Engineer: The target is the molybdopterin synthase sulfur carrier subunit from Hadesarchaea archaeon: MNLFRSLSQNTVMPRVRVKPGLLLTEKIGEVEIEGNTVGEILGEFERRFSRELEELELLEKGKLPPSFILLLNGRNVKLLEGERTRVKEGDLLMILPPAAGG

The starting antibody Fv is: VH: QVQLVQSGAEVAKPGTSVKLSCKASGYTFDKDYVQWVKQRPGQGLEWIGTILLSSGAAGYAQKFQGKATLTADKSSKTVYMHLSSLASEDSAVYYCARNDGDYDGQAIYWGQGTSVTVSS VL: DIVMTQSHLSMSTSLGDPVSITCKASQDVFEVLAWYQQKPGQSPRRLIYSASNRAIGVPDRFTGSGAGTDFTFTISSVQAEDLAVYYCQQVLELPFTFGGGTKLEIK

Here is the predicted structure of the unmutated complex.
């Protein structure tokens, strides 16, 4: 077997900083999550913190309500491609509760 | 249609307490937050706090820590605000407000307001 | 706390004229800002959410713009029923502070 090792860095999925909203911040805090799209990042967040989110009784079938606001680098993802929006290394995803008015 | 119906006007003496209510009808709202807002006569809007009906988790403006306490009764779809140690500056109209739960609509419904008058 | 400043306490305008109301945040609130209308004797009504999106049933003469710290609310052609106080509110972090309000008076 002829093994060739590239000198380039590993190609990994982007790491996104995920900052949960205010009442979530008291429970979860800011974390880094790997993924290629907003949807993948959100899904991993929901899975990883399912216990904390269930204690707040926020999840329905493992998902946050669609009324939650997702901001990618300060832009509402509804103005982009929604959960299909691609992310880049070092992006910031904020997950805000609907009590934020908006 | 979502309606928020708030309890009736209160007249109270300084140093006492009152408990205001805000009841939703026509919709289940156990996964939404209910916020509370104060407005003194001729003054602007002042945010008090919010409560998540599903868990009872609440957050407050620092000014209202120890003054206001938010609770929820999911079975009656009612949230409550307890105001303690009433003083003249607590005389105001108090509003509750919440989203209707629609994702893209983001409609917000306000109660009609409850007047609290603190008099000696 | 994030301080929301509306520099004009009141503004007077004529029917049919445009008017713009400004709101400044003491720190970056991205687009997480709402605009409310409160007519005399009524509960507040949200007109704009996420800085620029009209709420359901809000006429298209009402628009919002801005991001970060500087926000503008515009009525393109003022109508008699627009007599109200207008408030901005940041809804990014607790406490969800309001601006001081701007009273629109119609000649």
């Amino acid at each position: 077997m002829n093994l060739f090792r590239s000198l380039s860095q590993n190609t990994v999925m982007p790491r996104v900083r995920v900052k949960p909203g205010l009442l979530l911040t008291e429970k979860i805090g800011e974390v880094e999550i790997e993924g290629n799209t907003v949807g993948e990042i959100l899904g991993e967040f929901e899975r990883r913190f399912s216990r904390e989110l269930e204690e707040l009784e926020l999840l329905e079938k493992g998902k946050l309500p669609p009324s939650f606001i997702l901001l990618l680098n300060g832009r509402n993802v509804k103005l982009l491609e929604g959960e299909r929006t691609r992310v880049k290394e070092g992006d910031l995803l904020m997950i805000l509760p609907p009590a934020a008015g908006g | 249609q979502v309606q928020l119906v708030q309890s009736g006007a209160e007249v109270a003496k300084p140093g006492t307490s009152v408990k205001l209510s805000c009841k939703a009808s026509g919709y289940t709202f156990d996964k939404d937050y209910v916020q509370w807002v104060k407005q003194r006569p001729g003054q602007g809007l002042e945010w008090i706090g919010t409560i998540l009906l599903s868990s009872g988790a609440a957050g407050y403006a620092q000014k209202f820590q120890g003054k206001a306490t938010l609770t929820a009764d999911k079975s009656s779809k009612t949230v409550y605000m307890h105001l303690s140690s009433l003083a003249s500056e607590d005389s105001a109209v108090y509003y509750c407000a919440r989203n209707d739960g629609d994702y893209d609509g983001q409609a917000i419904y306000w109660g009609q307001g409850t007047s609290v008058t603190v008099s000696s | 706390d994030i301080v929301m400043t509306q520099s004009h306490l009141s503004m007077s305008t004529s029917l049919g004229d445009p008017v713009s109301i400004t709101c400044k945040a003491s720190q970056d609130v991205f687009e997480v800002l709402a605009w409310y209308q409160q007519k005399p004797g009524q509960s507040p009504r949200r007109l704009i959410y996420s800085a620029s999106n009209r709420a359901i049933g809000v006429p298209d003469r009402f628009t919002g713009s801005g991001a970060g710290t500087d926000f503008t609310f515009t009525i393109s052609s003022v109508q008699a029923e627009d007599l109200a106080v207008y408030y901005c509110q940041q809804v990014l972090e607790l406490p969800f502070t309001f601006g001081g309000g701007t009273k629109l008076e119609i000649k």

Where do they meet?

Analyst: Every structure and outcome here is a prediction, with no measurement behind it. Numbering is sequential along each chain, and residues without a heavy-chain or light-chain label are the target's. The heavy chain covers Leu23 and the region from Leu56 to Pro65, while the light chain meets Leu71, Met94 and Leu96. Both contact the target's tail, Pro97 to Gly102.

Engineer: What does heavy-chain Leu52Trp do?

Analyst: Predicted binding is sharply reduced. The leucine in CDR-H2 rests against target Leu56 and Leu58, whereas the mutant has no reliable docked arrangement. An indole may be too large there, though no new contacts are available to confirm that.

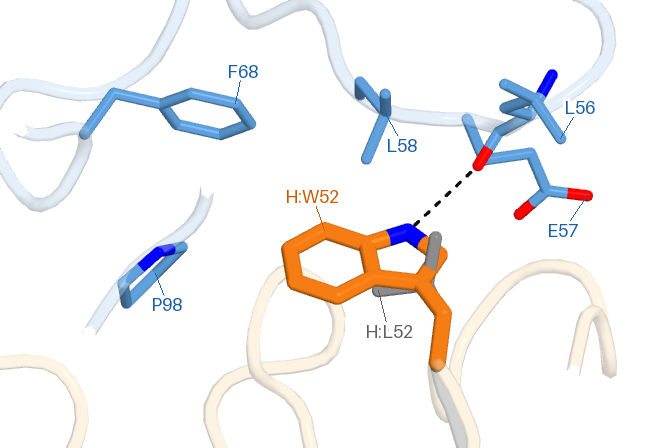
Heavy-chain Leu52Trp near target Leu56 and Leu58, with the old side chain gray, the new one orange and target residues blue. In every panel, a dashed line is a polar contact in that particular model; the discussion ignores those that don't recur across predictions.

Engineer: And heavy-chain Gly59Trp?

Analyst: It is predicted to be beneficial, and becomes the parent. This CDR-H2 glycine only grazes target Leu23; tryptophan lies against it and hydrogen-bonds to the Leu22 backbone. Covering that hydrophobic patch plausibly outweighs the light-chain hydrogen bonds lost at Gly101 and Gly102.

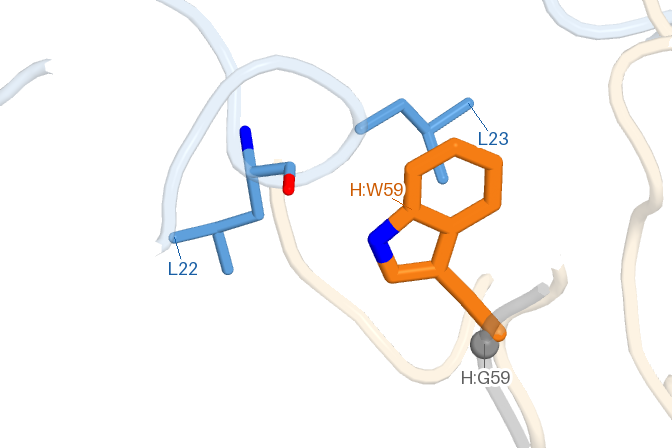
Heavy-chain Gly59Trp beside target Leu22 and Leu23.

Engineer: How about heavy-chain Ala97Ile?

Analyst: Predicted binding is unchanged, so the parent stays. At the base of CDR-H3, alanine brushes target Ala100 and isoleucine makes no lasting contact. The added bulk apparently finds nothing useful to cover.

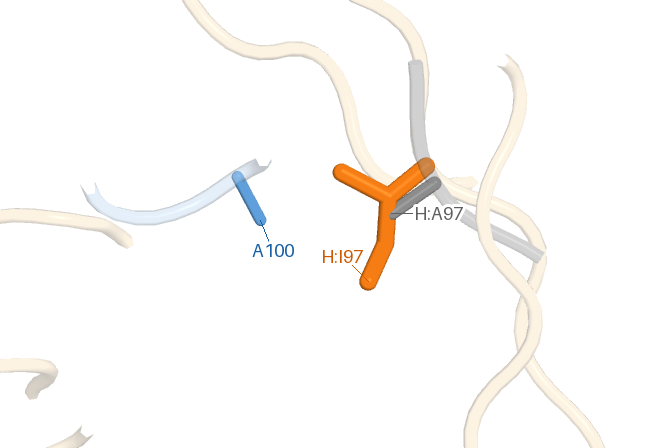
Heavy-chain Ala97Ile with target Ala100.

Engineer: What about heavy-chain Asp30Thr + Gln106Ile?

Analyst: The pair is predicted to be deleterious. Neither position, in CDR-H1 and CDR-H3 respectively, steadily touches the target before or after. Heavy-chain Phe29 loses Pro65 and heavy-chain Trp59 loses its hydrogen bond, so the effect may be indirect, and neither edit can be singled out.

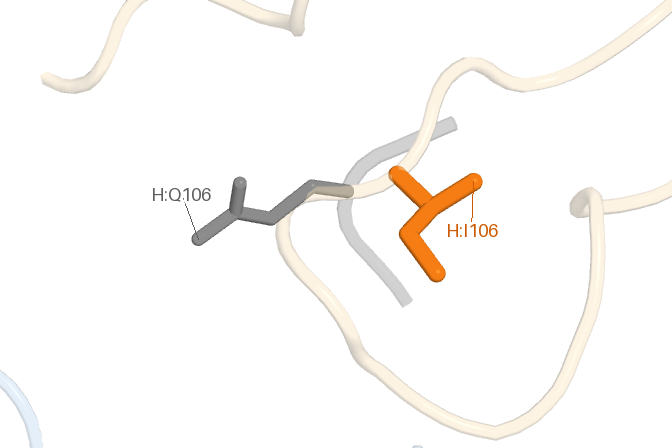
Heavy-chain Gln106Ile, with no target residue close enough to draw.

Engineer: Does heavy-chain Tyr33Phe matter?

Analyst: The edit is predicted to be neutral and is not kept. Either ring, in CDR-H1, contacts target Leu23, Phe68, Pro97 and Pro98, and phenylalanine adds Leu58. The ring seems to matter more than the hydroxyl on this nonpolar surface.

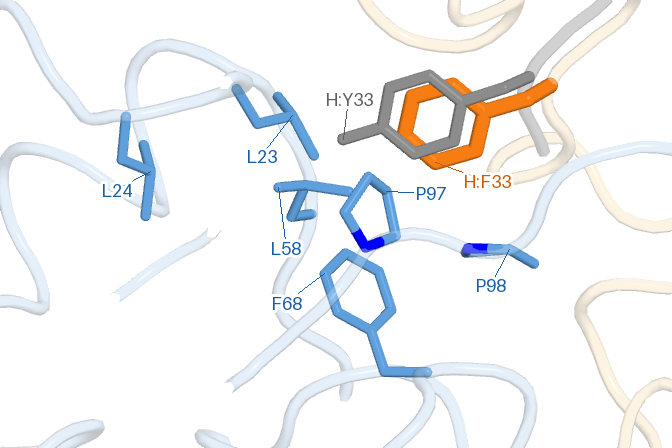
Heavy-chain Tyr33Phe among target Leu23, Leu58, Phe68, Pro97 and Pro98.

Engineer: And heavy-chain Gly105Pro?

Analyst: This leaves predicted binding unchanged. The CDR-H3 glycine skims target Ser67, while proline has no steady partner. Neighboring heavy-chain Asp104 loses a backbone hydrogen bond to Lys78, but the loop seems to tolerate a more restricted residue.

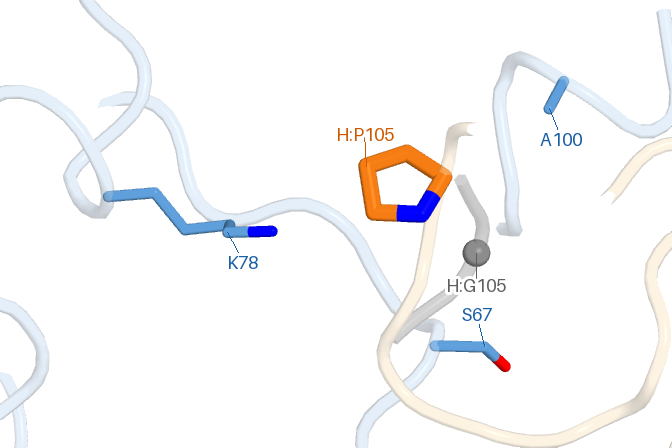
Heavy-chain Gly105Pro near target Ser67, Lys78 and Ala100.

Engineer: What happens with heavy-chain Lys31Leu?

Analyst: Predicted binding is reduced. The CDR-H1 lysine lies along target Glu57, Leu58 and Pro65 and forms a salt bridge with Glu60. Leucine retains much of the packing but cannot pair with a carboxylate, which probably costs it on this acidic loop.

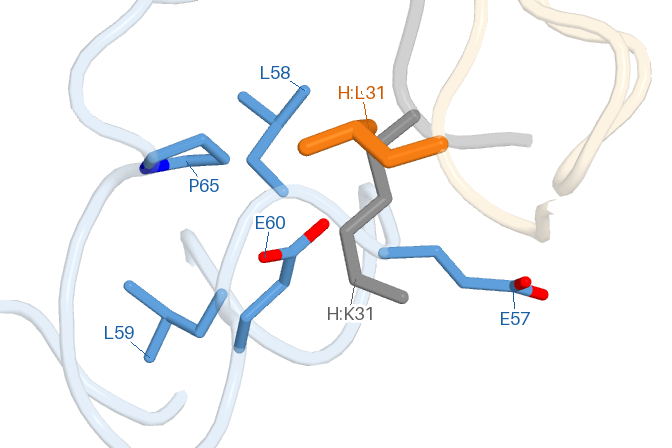
Heavy-chain Lys31Leu beside target Glu57, Leu58, Glu60 and Pro65.

Engineer: How does heavy-chain Gln35Trp fare?

Analyst: It comes out neutral in the predictions. Glutamine, at the end of CDR-H1, touches target Ala100 and hydrogen-bonds to its backbone. Tryptophan gives up that bond but covers Ala100 and Gly101, perhaps an even trade. The parent still carries only heavy-chain Gly59Trp.

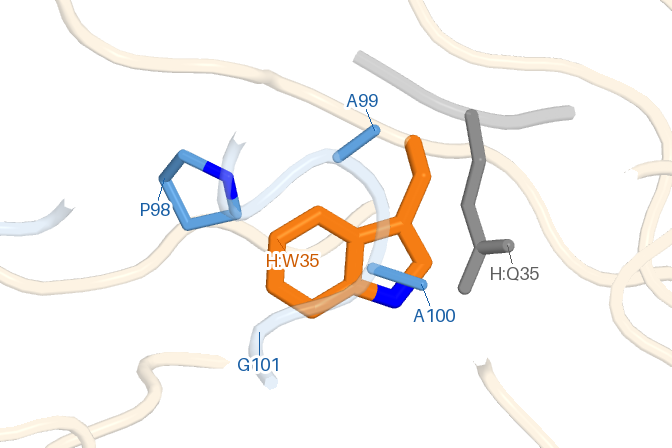
Heavy-chain Gln35Trp along target Pro98 to Gly101.

Engineer: What about heavy-chain Tyr103Gly + light-chain Val91Ser?

Analyst: Predicted binding is improved, and both edits join the parent. In CDR-L3, valine scarcely reaches target Gly102, whereas serine hydrogen-bonds to its backbone. The CDR-H3 position makes only glancing contact either way, but heavy-chain Gly101 gains a backbone hydrogen bond to Ser67. Light-chain Val32 and Ala34 also settle against the tail. A small polar group may suit the tail, and glycine may free the loop, but their shares cannot be separated.

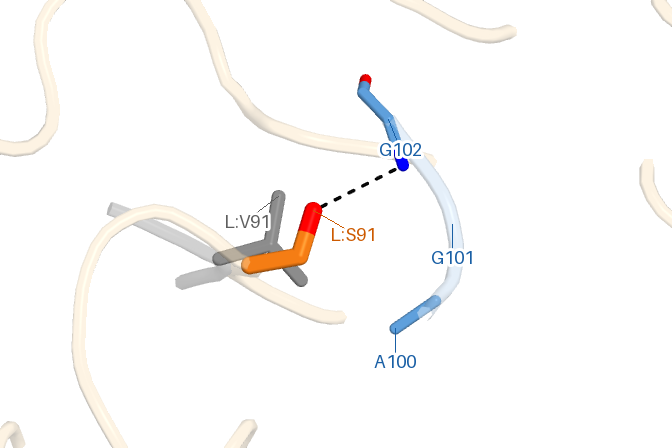
Light-chain Val91Ser beside target Ala100, Gly101 and Gly102.

Engineer: And heavy-chain Gln106Ile + light-chain Phe30Ala?

Analyst: Together they reduce predicted binding. The CDR-L1 phenylalanine covers target Gly74 and Met94, contacts that alanine forfeits, while the heavy-chain position remains away from the target. Losing the ring is a plausible cause, but heavy-chain Gln106Ile also appears in the earlier deleterious pair and could contribute.

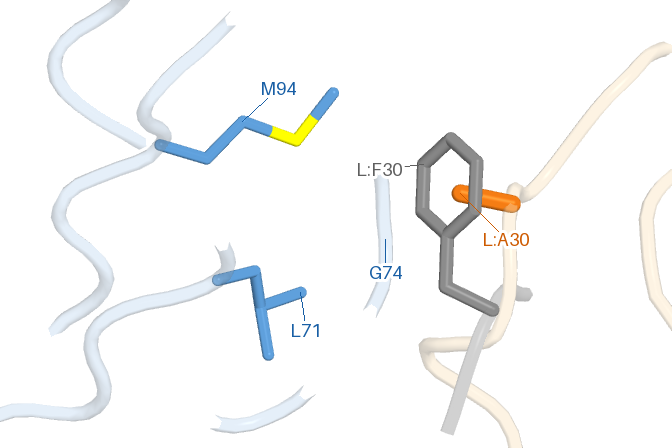
Light-chain Phe30Ala near target Leu71, Gly74 and Met94.

Engineer: What does light-chain Ser91Lys do?

Analyst: The prediction is deleterious. Lysine trades the hydrogen bond to target Gly102 for contact with Ala100, and heavy-chain Thr50 loses its hold on Ala99. A long side chain probably shifts the tail from its seat.

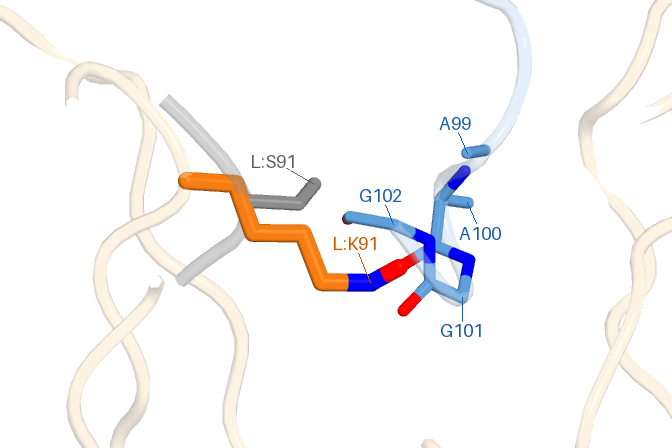
Light-chain Ser91Lys along target Ala99 to Gly102.

Engineer: How about heavy-chain Lys31Arg?

Analyst: Predicted binding is unchanged, and lysine stays. Arginine preserves the packing and the salt bridge to target Glu60, adding hydrogen bonds to the Leu58 and Lys63 backbones without evident benefit. Set beside the leucine mutant, this suggests that positive charge is what counts.

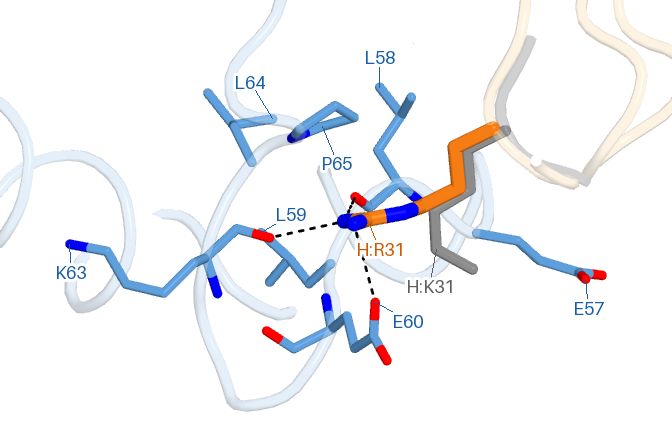
Heavy-chain Lys31Arg near target Leu58, Glu60, Lys63 and Pro65.

Engineer: And heavy-chain Tyr33Phe + Ala57Leu?

Analyst: This mutant is predicted to be deleterious. Phenylalanine keeps the tyrosine's contacts except target Phe68. Leucine presses against Leu56, which alanine only brushes, while heavy-chain Leu52 and Ser54 lose their contacts with that residue. Crowding in CDR-H2 is the likelier cause, since the phenylalanine edit alone is neutral, though on an earlier parent.

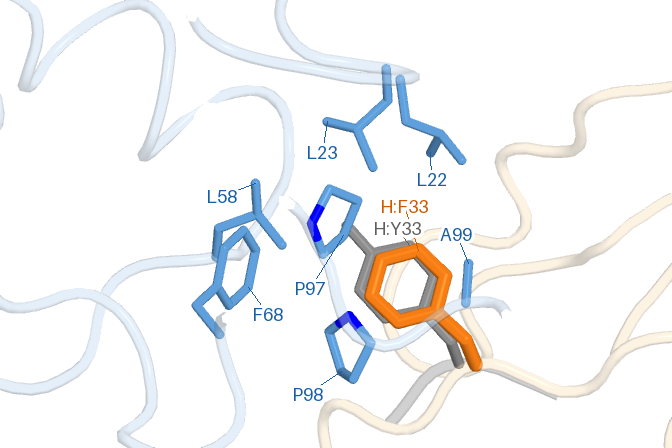
Heavy-chain Tyr33Phe among target Leu23, Phe68 and Pro97 to Ala99.

Engineer: What about light-chain Ala34Lys + Ser91Ala?

Analyst: Predicted binding is greatly reduced. The CDR-L1 alanine fits against target Gly101, but lysine only skims the tail. Replacing serine swaps the Gly102 hydrogen bond for contact with Ala100, and light-chain Arg46 loses its bond to Gly101. Crowding and lost hydrogen bonding may both contribute.

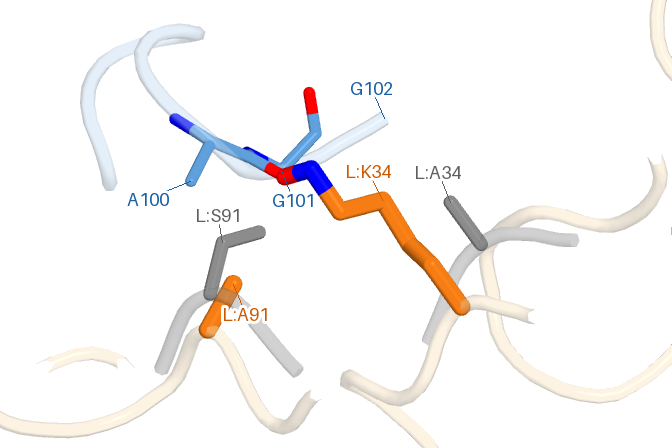
Light-chain Ala34Lys + Ser91Ala around target Ala100, Gly101 and Gly102.

Engineer: Does heavy-chain Asn99Ile change anything?

Analyst: It is predicted to be neutral, so the parent stands. The CDR-H3 asparagine hydrogen-bonds to the backbone of target Pro98 and Ala100. Isoleucine instead lies along Pro98, Ala99 and Ala100, where nonpolar contact apparently compensates.

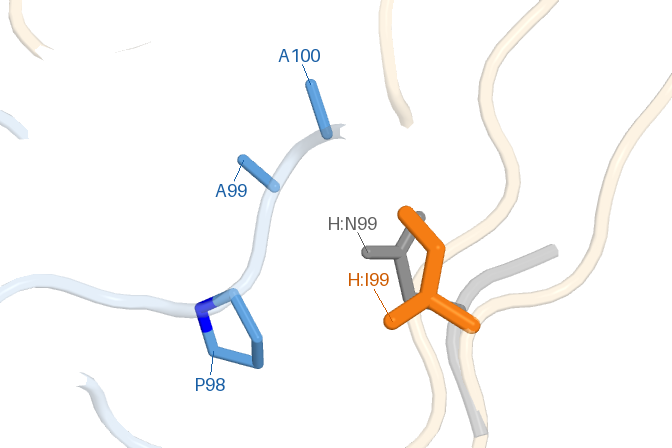
Heavy-chain Asn99Ile beside target Pro98, Ala99 and Ala100.

Engineer: And heavy-chain Asp102Trp?

Analyst: The predicted effect is strongly deleterious. Aspartate in CDR-H3 hardly reaches target Pro66, and tryptophan merely grazes Pro66 and Ser67. Heavy-chain Phe29 loses Pro65 and heavy-chain Tyr33 loses Phe68, but neutral mutants show those losses too, so the contacts do not explain the drop.

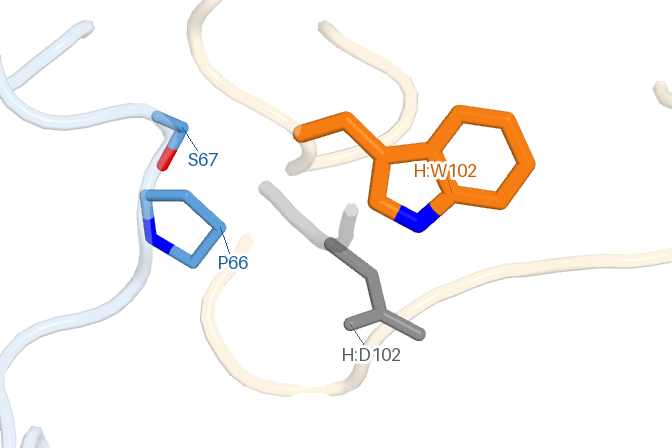
Heavy-chain Asp102Trp near target Pro66 and Ser67.

Engineer: What does light-chain Ser50Tyr do?

Analyst: Here predicted binding is reduced. The CDR-L2 serine hydrogen-bonds to target Asn76 and, through its backbone, to Gly102. Tyrosine loses these bonds and contacts Ile69 instead, suggesting that the ring cannot fit the serine's polar niche.

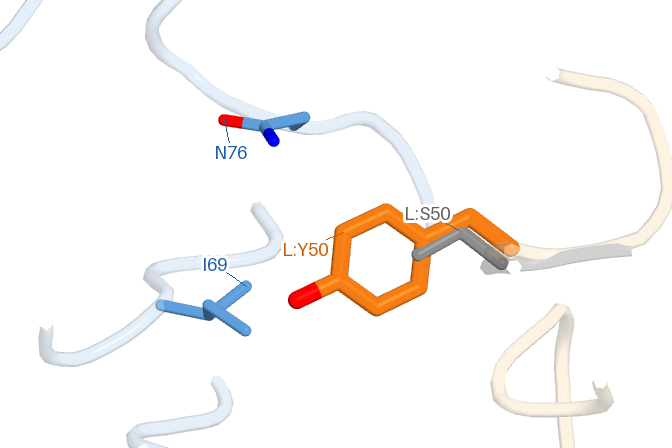
Light-chain Ser50Tyr with target Ile69 and Asn76, the old binder overlaid on the new pose.

Engineer: Which design is best overall?

Analyst: The parent carrying heavy-chain Gly59Trp + Tyr103Gly + light-chain Val91Ser. Its predicted binding is greatly improved over the start, with moderate confidence in the modelled interface. Its sequence is: VH: QVQLVQSGAEVAKPGTSVKLSCKASGYTFDKDYVQWVKQRPGQGLEWIGTILLSSGAAWYAQKFQGKATLTADKSSKTVYMHLSSLASEDSAVYYCARNDGDGDGQAIYWGQGTSVTVSS VL: DIVMTQSHLSMSTSLGDPVSITCKASQDVFEVLAWYQQKPGQSPRRLIYSASNRAIGVPDRFTGSGAGTDFTFTISSVQAEDLAVYYCQQSLELPFTFGGGTKLEIK

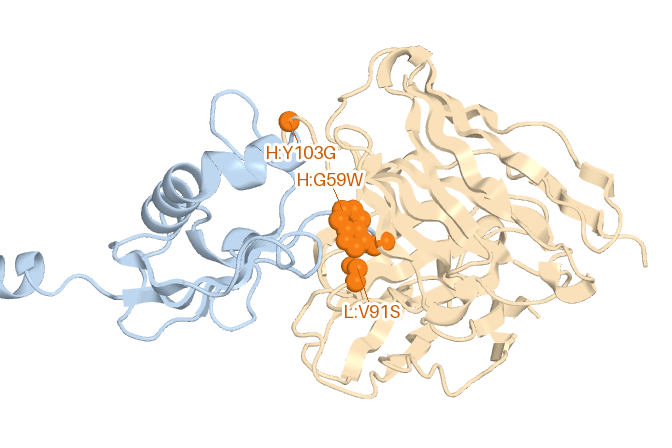
The whole final complex, with the target pale blue, the binder pale orange and side chains that differ from the start as orange spheres.

Engineer: So what does this target want from a binder?

Analyst: The predictions favor nonpolar cover for its hydrophobic patches: heavy-chain Trp59 on Leu23, an aromatic ring at heavy-chain position 33 against Pro97 and Pro98, heavy-chain Leu52 on Leu56 and Leu58, and probably light-chain Phe30 on Met94. Target Glu60 calls for lysine or arginine at heavy-chain position 31.

Around the terminal glycines, the predictions favor small side chains and hydrogen bonds to the backbone, as with light-chain Ala34, Ser50 and Ser91. That serine at 91 comes paired with heavy-chain Gly103. Beside Pro98 to Ala100, heavy-chain positions 35 and 99 accept polar or hydrophobic residues.

They argue against long or bulky side chains in those small light-chain sites, tryptophan at heavy-chain position 52 or 102, and probably extra bulk at heavy-chain position 57. Large side chains look useful where there is nonpolar surface to cover and room to reach it.